Scientist: The site on this bacterial thioesterase mixes charged side chains and small hydroxyl groups with exposed valines and a proline. A nanobody has to cover the nonpolar parts while compensating the polar groups for any water it displaces. Which side chains can do that?

The target sequence is: MSTLQTEIEIRFSDLDAYGHVNNATFFTYLETARVKLFQERFADLMQRGILFLVVEASCRYLKPIGLNDRLLIDIRTEKIGRSSFTLGYRMHNGADTTFAQAQTVMVCFDQKRQKPTELPEDFRLDLNSATESSPVPE

The starting nanobody is: EVQLVESGGGLVQPGGSLTLSCAASGFTVSEYYNAWYRQAPGKKRELVAYIKPSGEIIYMKSVKGRFTISRDNAKNSVYLQMNSLRAEDTAVYYCAAFKLNGDDDYWGQGTLVTVSS

Colleague: The structures and binding effects are all model predictions, so experiments might show something different. Numbering runs sequentially along each chain and follows no antibody scheme. Each mutant is compared with its parent, the best design up to that point.

Scientist: What happens with Y50F and L100D in the binder?

Colleague: Together they are predicted to impair binding severely. In the parent, Y50 in CDR2 rests against target P116, and L100 in CDR3 lies against target R82, S83, P116, T117 and E118. The mutant has no reliable pose. A carboxylate near target E118 could be unfavorable, but Y50 also loses its hydroxyl, so the cause is unresolved.

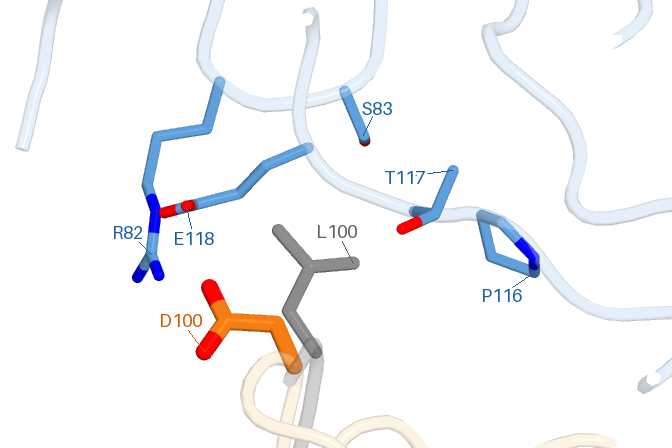
L100D is overlaid on the parent's pose, with the old side chain gray, the new one orange, and target R82, S83, P116, T117 and E118 blue. The close-ups each come from a single predicted structure, whose polar contacts are dashed; the text counts only contacts that most of the models share.

Scientist: And L100W with G102Q, both in CDR3?

Colleague: That mutant is far less likely to bind, by the model, which cannot place it with confidence. Tryptophan puts a large ring where leucine meets the target, while glutamine replaces a glycine that only grazes target R113 and K115. Crowding is plausible, though either substitution could be responsible.

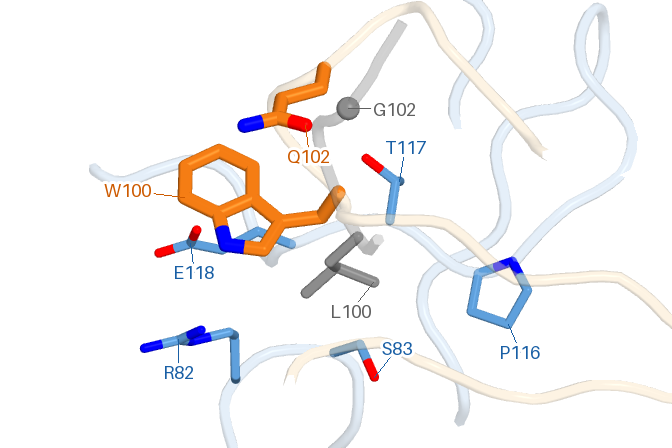
L100W and G102Q are shown with target R82, S83, P116, T117 and E118.

Scientist: What does I58E do by itself?

Colleague: It is predicted to impair binding greatly. I58 in CDR2 covers target V55 and V107, two nonpolar strand residues, and with glutamate no dependable pose emerges. The likely reason is that valines offer a carboxylate nothing in return for the water it sheds.

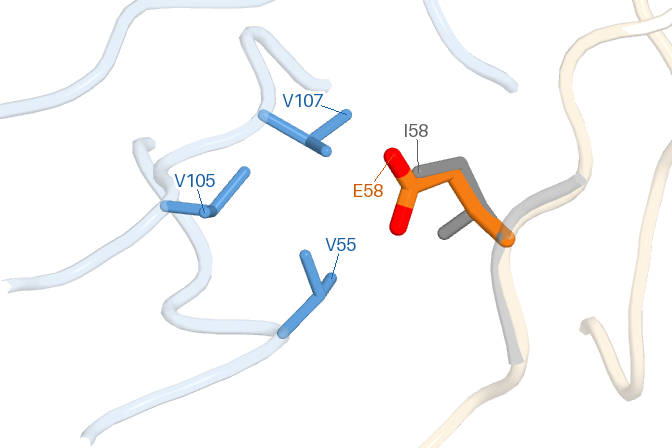
I58E is shown beside target V55, V105 and V107.

Scientist: How about Y33W with G102D?

Colleague: Binding becomes much less likely, by the model. Y33 in CDR1 originally touches target P116, and a larger ring may not fit there. Aspartate also restricts the backbone more than glycine does. With no trustworthy pose, neither effect can be checked, and the starting design remains the parent.

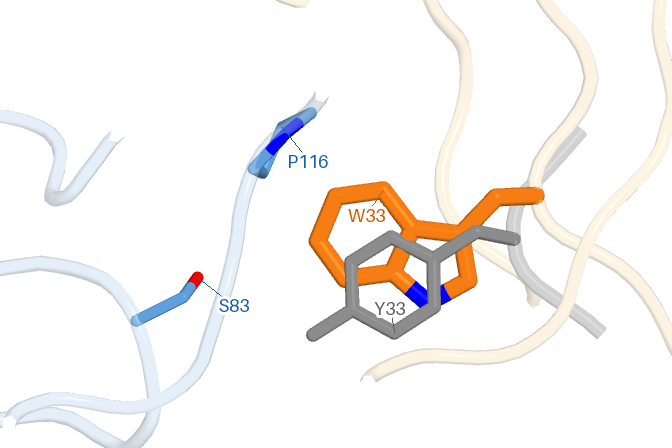
Y33W is shown with target S83 and P116.

Scientist: And G102E alone?

Colleague: It is predicted to improve binding, and this mutant becomes the parent. Where glycine only brushes target R113 and K115, E102 makes a backbone hydrogen bond to K115. Neighboring binder N101 gains a hydrogen bond to target T117. No new salt bridge appears, so the benefit may come from how CDR3 settles against the target.

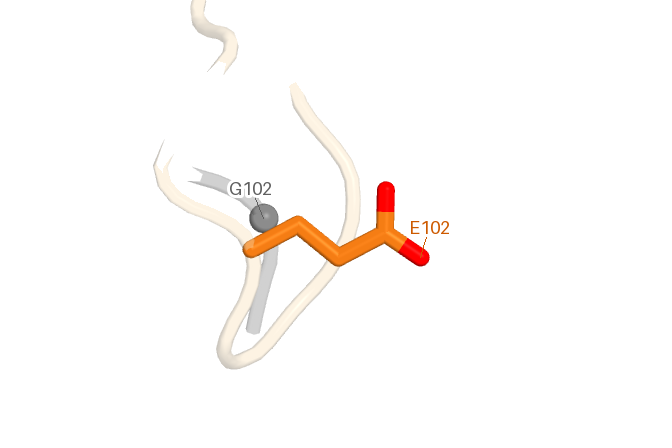
G102E is shown with no target residue close enough to be drawn.

Scientist: What about E56L and L100I on that parent?

Colleague: The pair is predicted to impair binding sharply, leaving no credible pose. Binder E56 in CDR2 has only marginal contact with target K79, but leucine removes any attraction between their charges. Isoleucine moves the branch point of a side chain lying against target R82, S83, P116 and T117. Either charge or shape could matter.

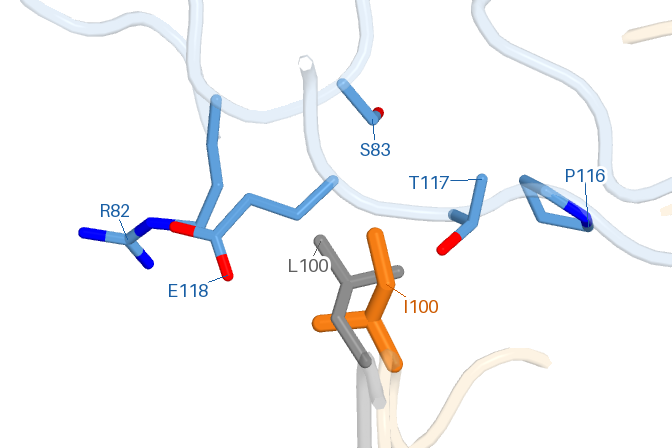
L100I is shown among target R82, S83, P116, T117 and E118.

Scientist: How do E31N and K52D fare?

Colleague: By the model, this mutant is more likely to bind, and both substitutions carry forward. Position 31 in CDR1 has no steady target contact before or after. In CDR2, K52 gives up a hydrogen bond to target S84, and D52 makes no lasting contact in its place.

The gains are elsewhere. Binder E56 now bonds to target S84, binder Y50 bonds to target S83, and framework L47 meets target P116. Meanwhile, binder Y33 leaves that proline, and binder K64 loses its bond to the backbone of target V55. Removing a positive charge near target K79 and R82 may allow this rearrangement, although K52D is not isolated from E31N.

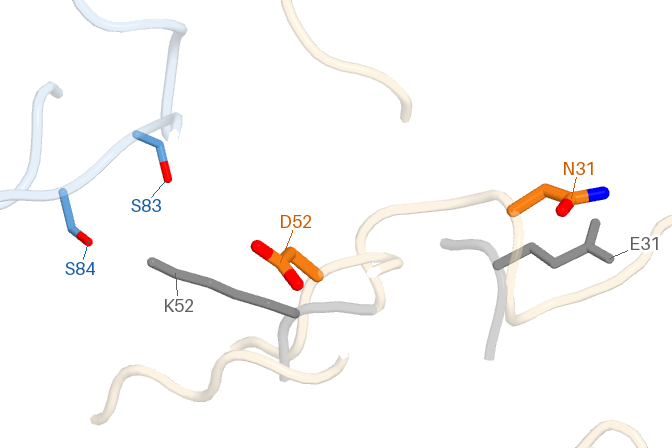
K52D and E31N are shown with target S83 and S84.

Scientist: What follows from Y33S with D105E?

Colleague: They are predicted to impair binding. Serine loses the light contact Y33 has with target R82 and S83, while E105 in CDR3 keeps the salt bridge to target K115. Binder K64 gains contact with the target's E56, but the binder loses the Y50 bond to target S83 and its own E56 salt bridge to target K79. Those indirect losses may explain the decline.

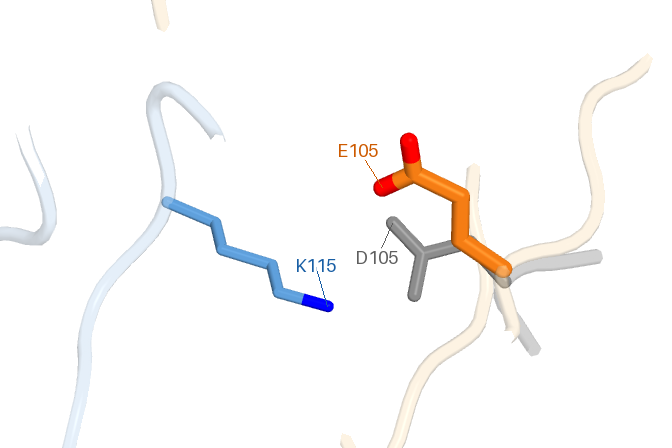
D105E is shown beside target K115.

Scientist: And E56D with K99I?

Colleague: Predicted binding is about the same, so the parent stays. D56 keeps the salt bridge to target K79 but drops the hydrogen bond to target S84. Position 99 in CDR3 hardly reaches target K115 with either side chain. New contacts, from binder K61 to target V54 and binder K64 to target E56, may offset the lost bond.

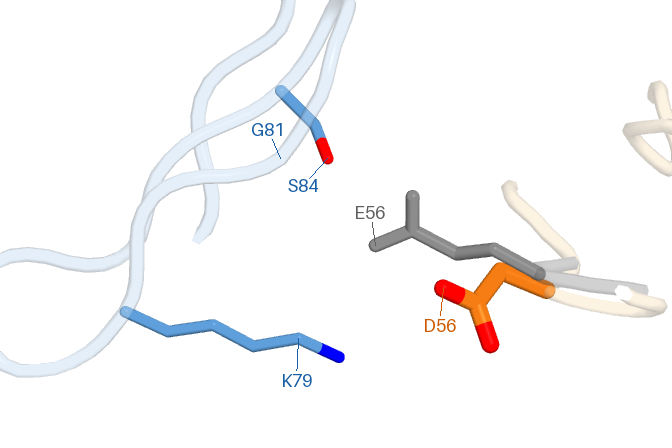
E56D is shown with target K79, G81 and S84.

Scientist: What do Y50V and L100Q do together?

Colleague: They make binding less likely, by the model. V50 still touches target P116 but has no hydroxyl for target S83. Q100 bonds to target T117 and stays against E118, while leaving R82 and P116.

Binder Y33 picks up a bond to target S83, and binder D52 pairs with target R82. However, binder E56 exchanges its bonds to target K79 and S84 for contact with G81, and binder I58 comes off target V55. The new interactions apparently do not repay those losses.

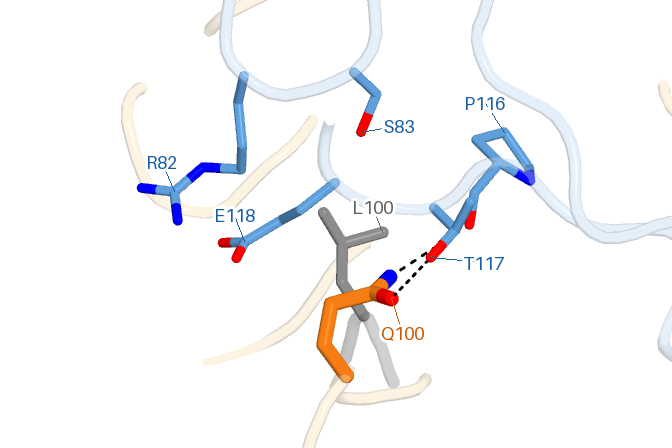
L100Q is shown with target R82, S83, P116, T117 and E118.

Scientist: What about N101G?

Colleague: It leaves predicted binding essentially unchanged and is not kept. Glycine loses the hydrogen bond to target T117, while binder Y33 gains one to target S83. The asparagine's bond therefore seems either modest in value or replaceable.

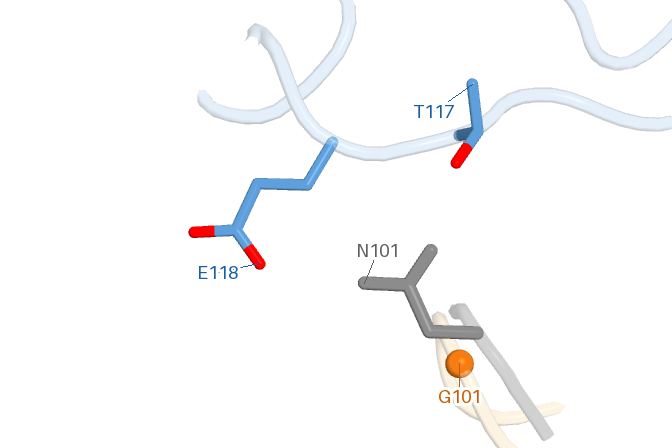
N101G is shown near target T117 and E118.

Scientist: How does S54D with L100R compare?

Colleague: This pair is predicted to improve binding and gives the new parent. S54 in CDR2 has no steady contact, whereas D54 forms a salt bridge with target R82. R100 gives up leucine's contacts with target R82, P116, T117 and E118 and makes no persistent ones of its own. Binder Y33 now lies against target R82 and S83 and bonds to E118.

The salt bridge and the tyrosine's new role plausibly outweigh the lost packing. Neither substitution can take sole credit, but leucine at 100 is evidently dispensable in this setting.

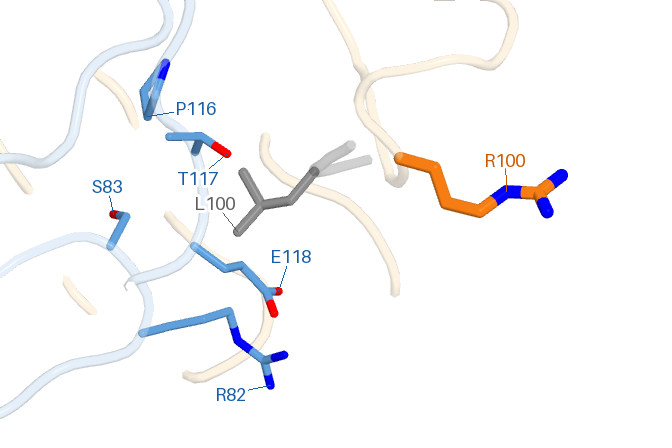
L100R is shown with target R82, S83, P116, T117 and E118.

Scientist: And Y33T with I58A?

Colleague: The mutant is far less likely to bind, by the model, and its pose is uncertain. Threonine lacks the ring and reach with which Y33 engages target R82, S83 and E118. Alanine removes most of the side chain covering target V55, S84 and V107. Lost packing at either position could account for the result.

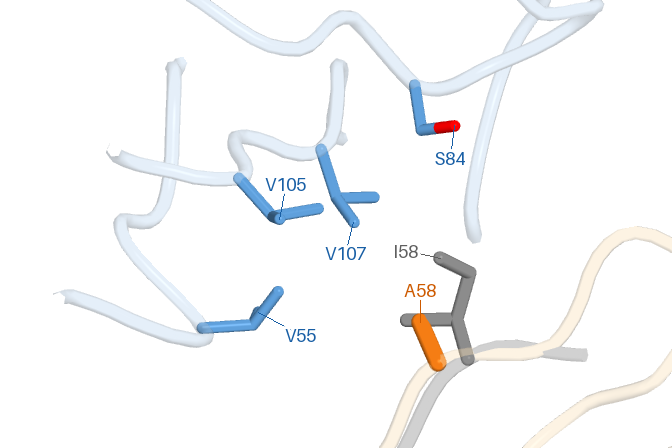
I58A is shown beside target V55, S84, V105 and V107.

Scientist: What happens with Y33F and E56L?

Colleague: These substitutions are predicted to impair binding, and the pose shifts. F33 touches target S83, P116, T117 and E118 but cannot make tyrosine's hydrogen bond to E118. L56 loses the bonds to target K79 and S84 and only skims the surface. Binder D52 gains a bond to target S83, but binder Y50 loses its hold on target S83 and V107, and binder L47 leaves target P116. The removed polar groups may help set the binder's orientation.

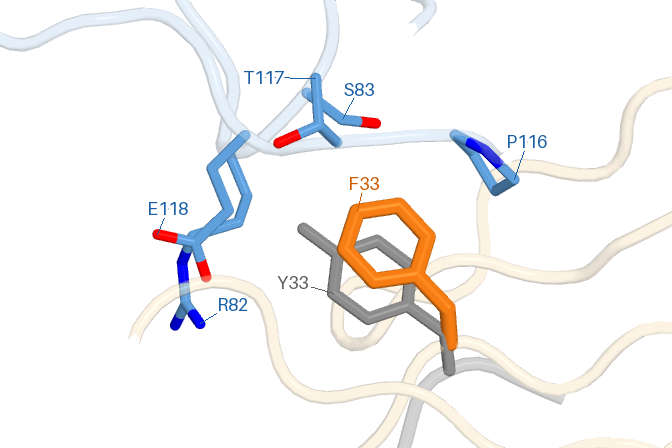
Y33F is shown among target R82, S83, P116, T117 and E118.

Scientist: How about D52K with E56D?

Colleague: They are predicted to impair binding heavily, with no convincing pose. In the parent, D52 lies against target R82, and binder E56 bonds to target K79 and S84. Lysine beside that arginine is the likelier problem, since E56D is tolerated alongside K99I. That comparison involves a different parent, though, so repulsion remains an inference.

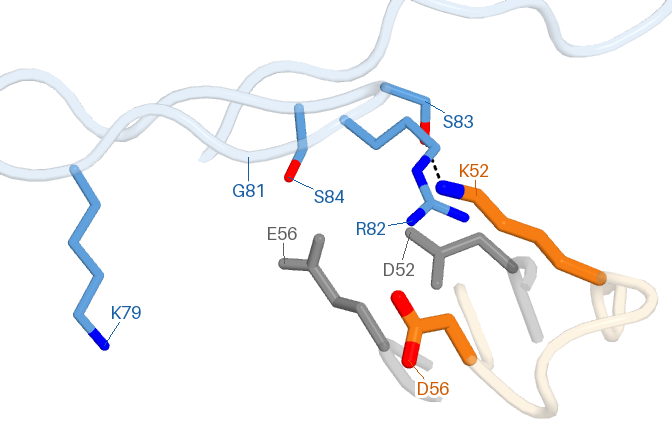
E56D and D52K are shown with target K79, G81, R82, S83 and S84.

Scientist: What does E102D do?

Colleague: The mutant is about as likely to bind as its parent, by the model, so glutamate stays. E102 scarcely reaches target R113, whereas D102 sits against it and forms a salt bridge. The contacts do not explain why this brings no gain. The tolerance for aspartate does cast suspicion on Y33W in its earlier pairing with G102D, albeit in another background.

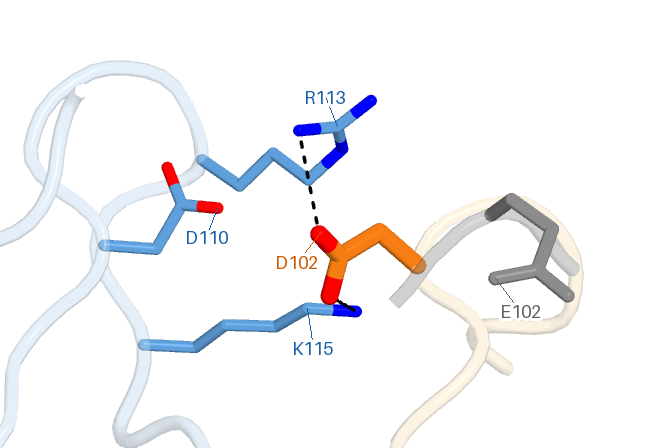
E102D is shown with target D110, R113 and K115.

Scientist: And P53S with E56Q?

Colleague: Binding is less likely, by the model. In CDR2, P53 rests against target R82, which serine only grazes, and binder D52 also loses contact with that arginine. Q56 keeps the hydrogen bond to target S84 but, being neutral, loses the salt bridge to target K79. Both a looser loop and the missing charge could contribute.

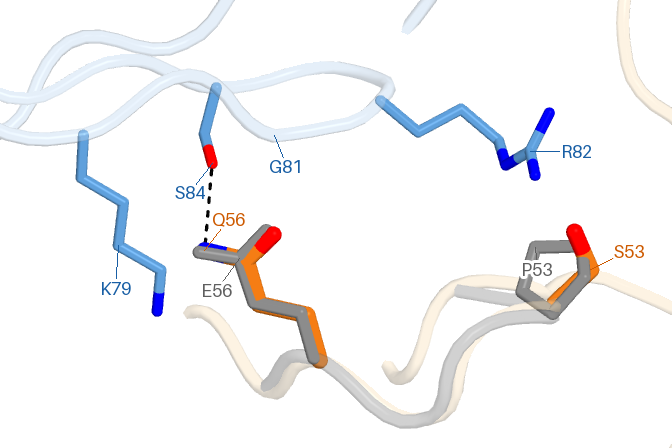
E56Q and P53S are shown with target K79, G81, R82 and S84.

Scientist: Which design ranks highest overall?

Colleague: The one carrying E31N, K52D, S54D, L100R and G102E. By the model, it is far more likely to bind than the start, although confidence in its interface is moderate.

Its sequence is: EVQLVESGGGLVQPGGSLTLSCAASGFTVSNYYNAWYRQAPGKKRELVAYIDPDGEIIYMKSVKGRFTISRDNAKNSVYLQMNSLRAEDTAVYYCAAFKRNEDDDYWGQGTLVTVSS

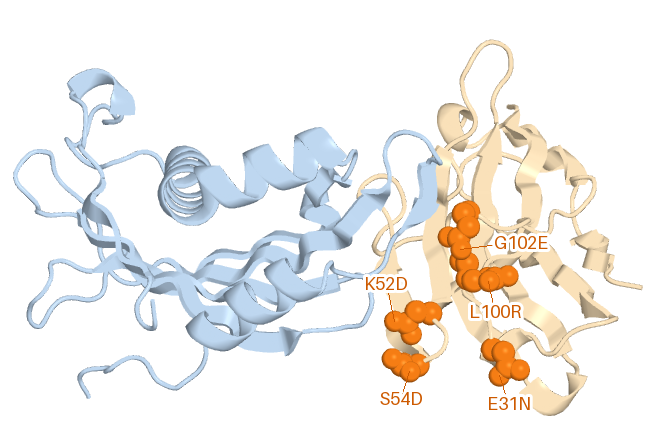
The whole final complex is shown with the target pale blue, the binder pale orange, and side chains that differ from the start as orange spheres.

Scientist: So what does this target want from a binder?

Colleague: The predictions favor an acidic CDR2 facing target K79 and R82. Binder D54 and a carboxylate at 56 supply salt bridges, while D52 and P53 lie against the arginine. Beside them, binder I58 provides nonpolar cover for target V55 and V107. Tyrosines at binder 33 and 50 offer rings for packing and hydroxyls suited to target E118 and S83, respectively.

Binder L47, Y50 and F98 gather around target P116, binder D105 pairs with target K115, and binder Y37 bonds to the backbone of target Q114. Framework M60, K61 and K64 meet the target strand from V54 to E56. These framework positions and F98 are never varied, so their roles rest on contacts alone. Either acid suits binder 102, glycine is tolerated at 101, and the outcome at 100 varies with the replacement and its accompanying substitution.

The clearest thing to avoid is a carboxylate at binder 58. With less certainty, because the substitutions come in pairs, the predictions also disfavor lysine at 52, a neutral residue at 56, and replacing either Y33 or Y50.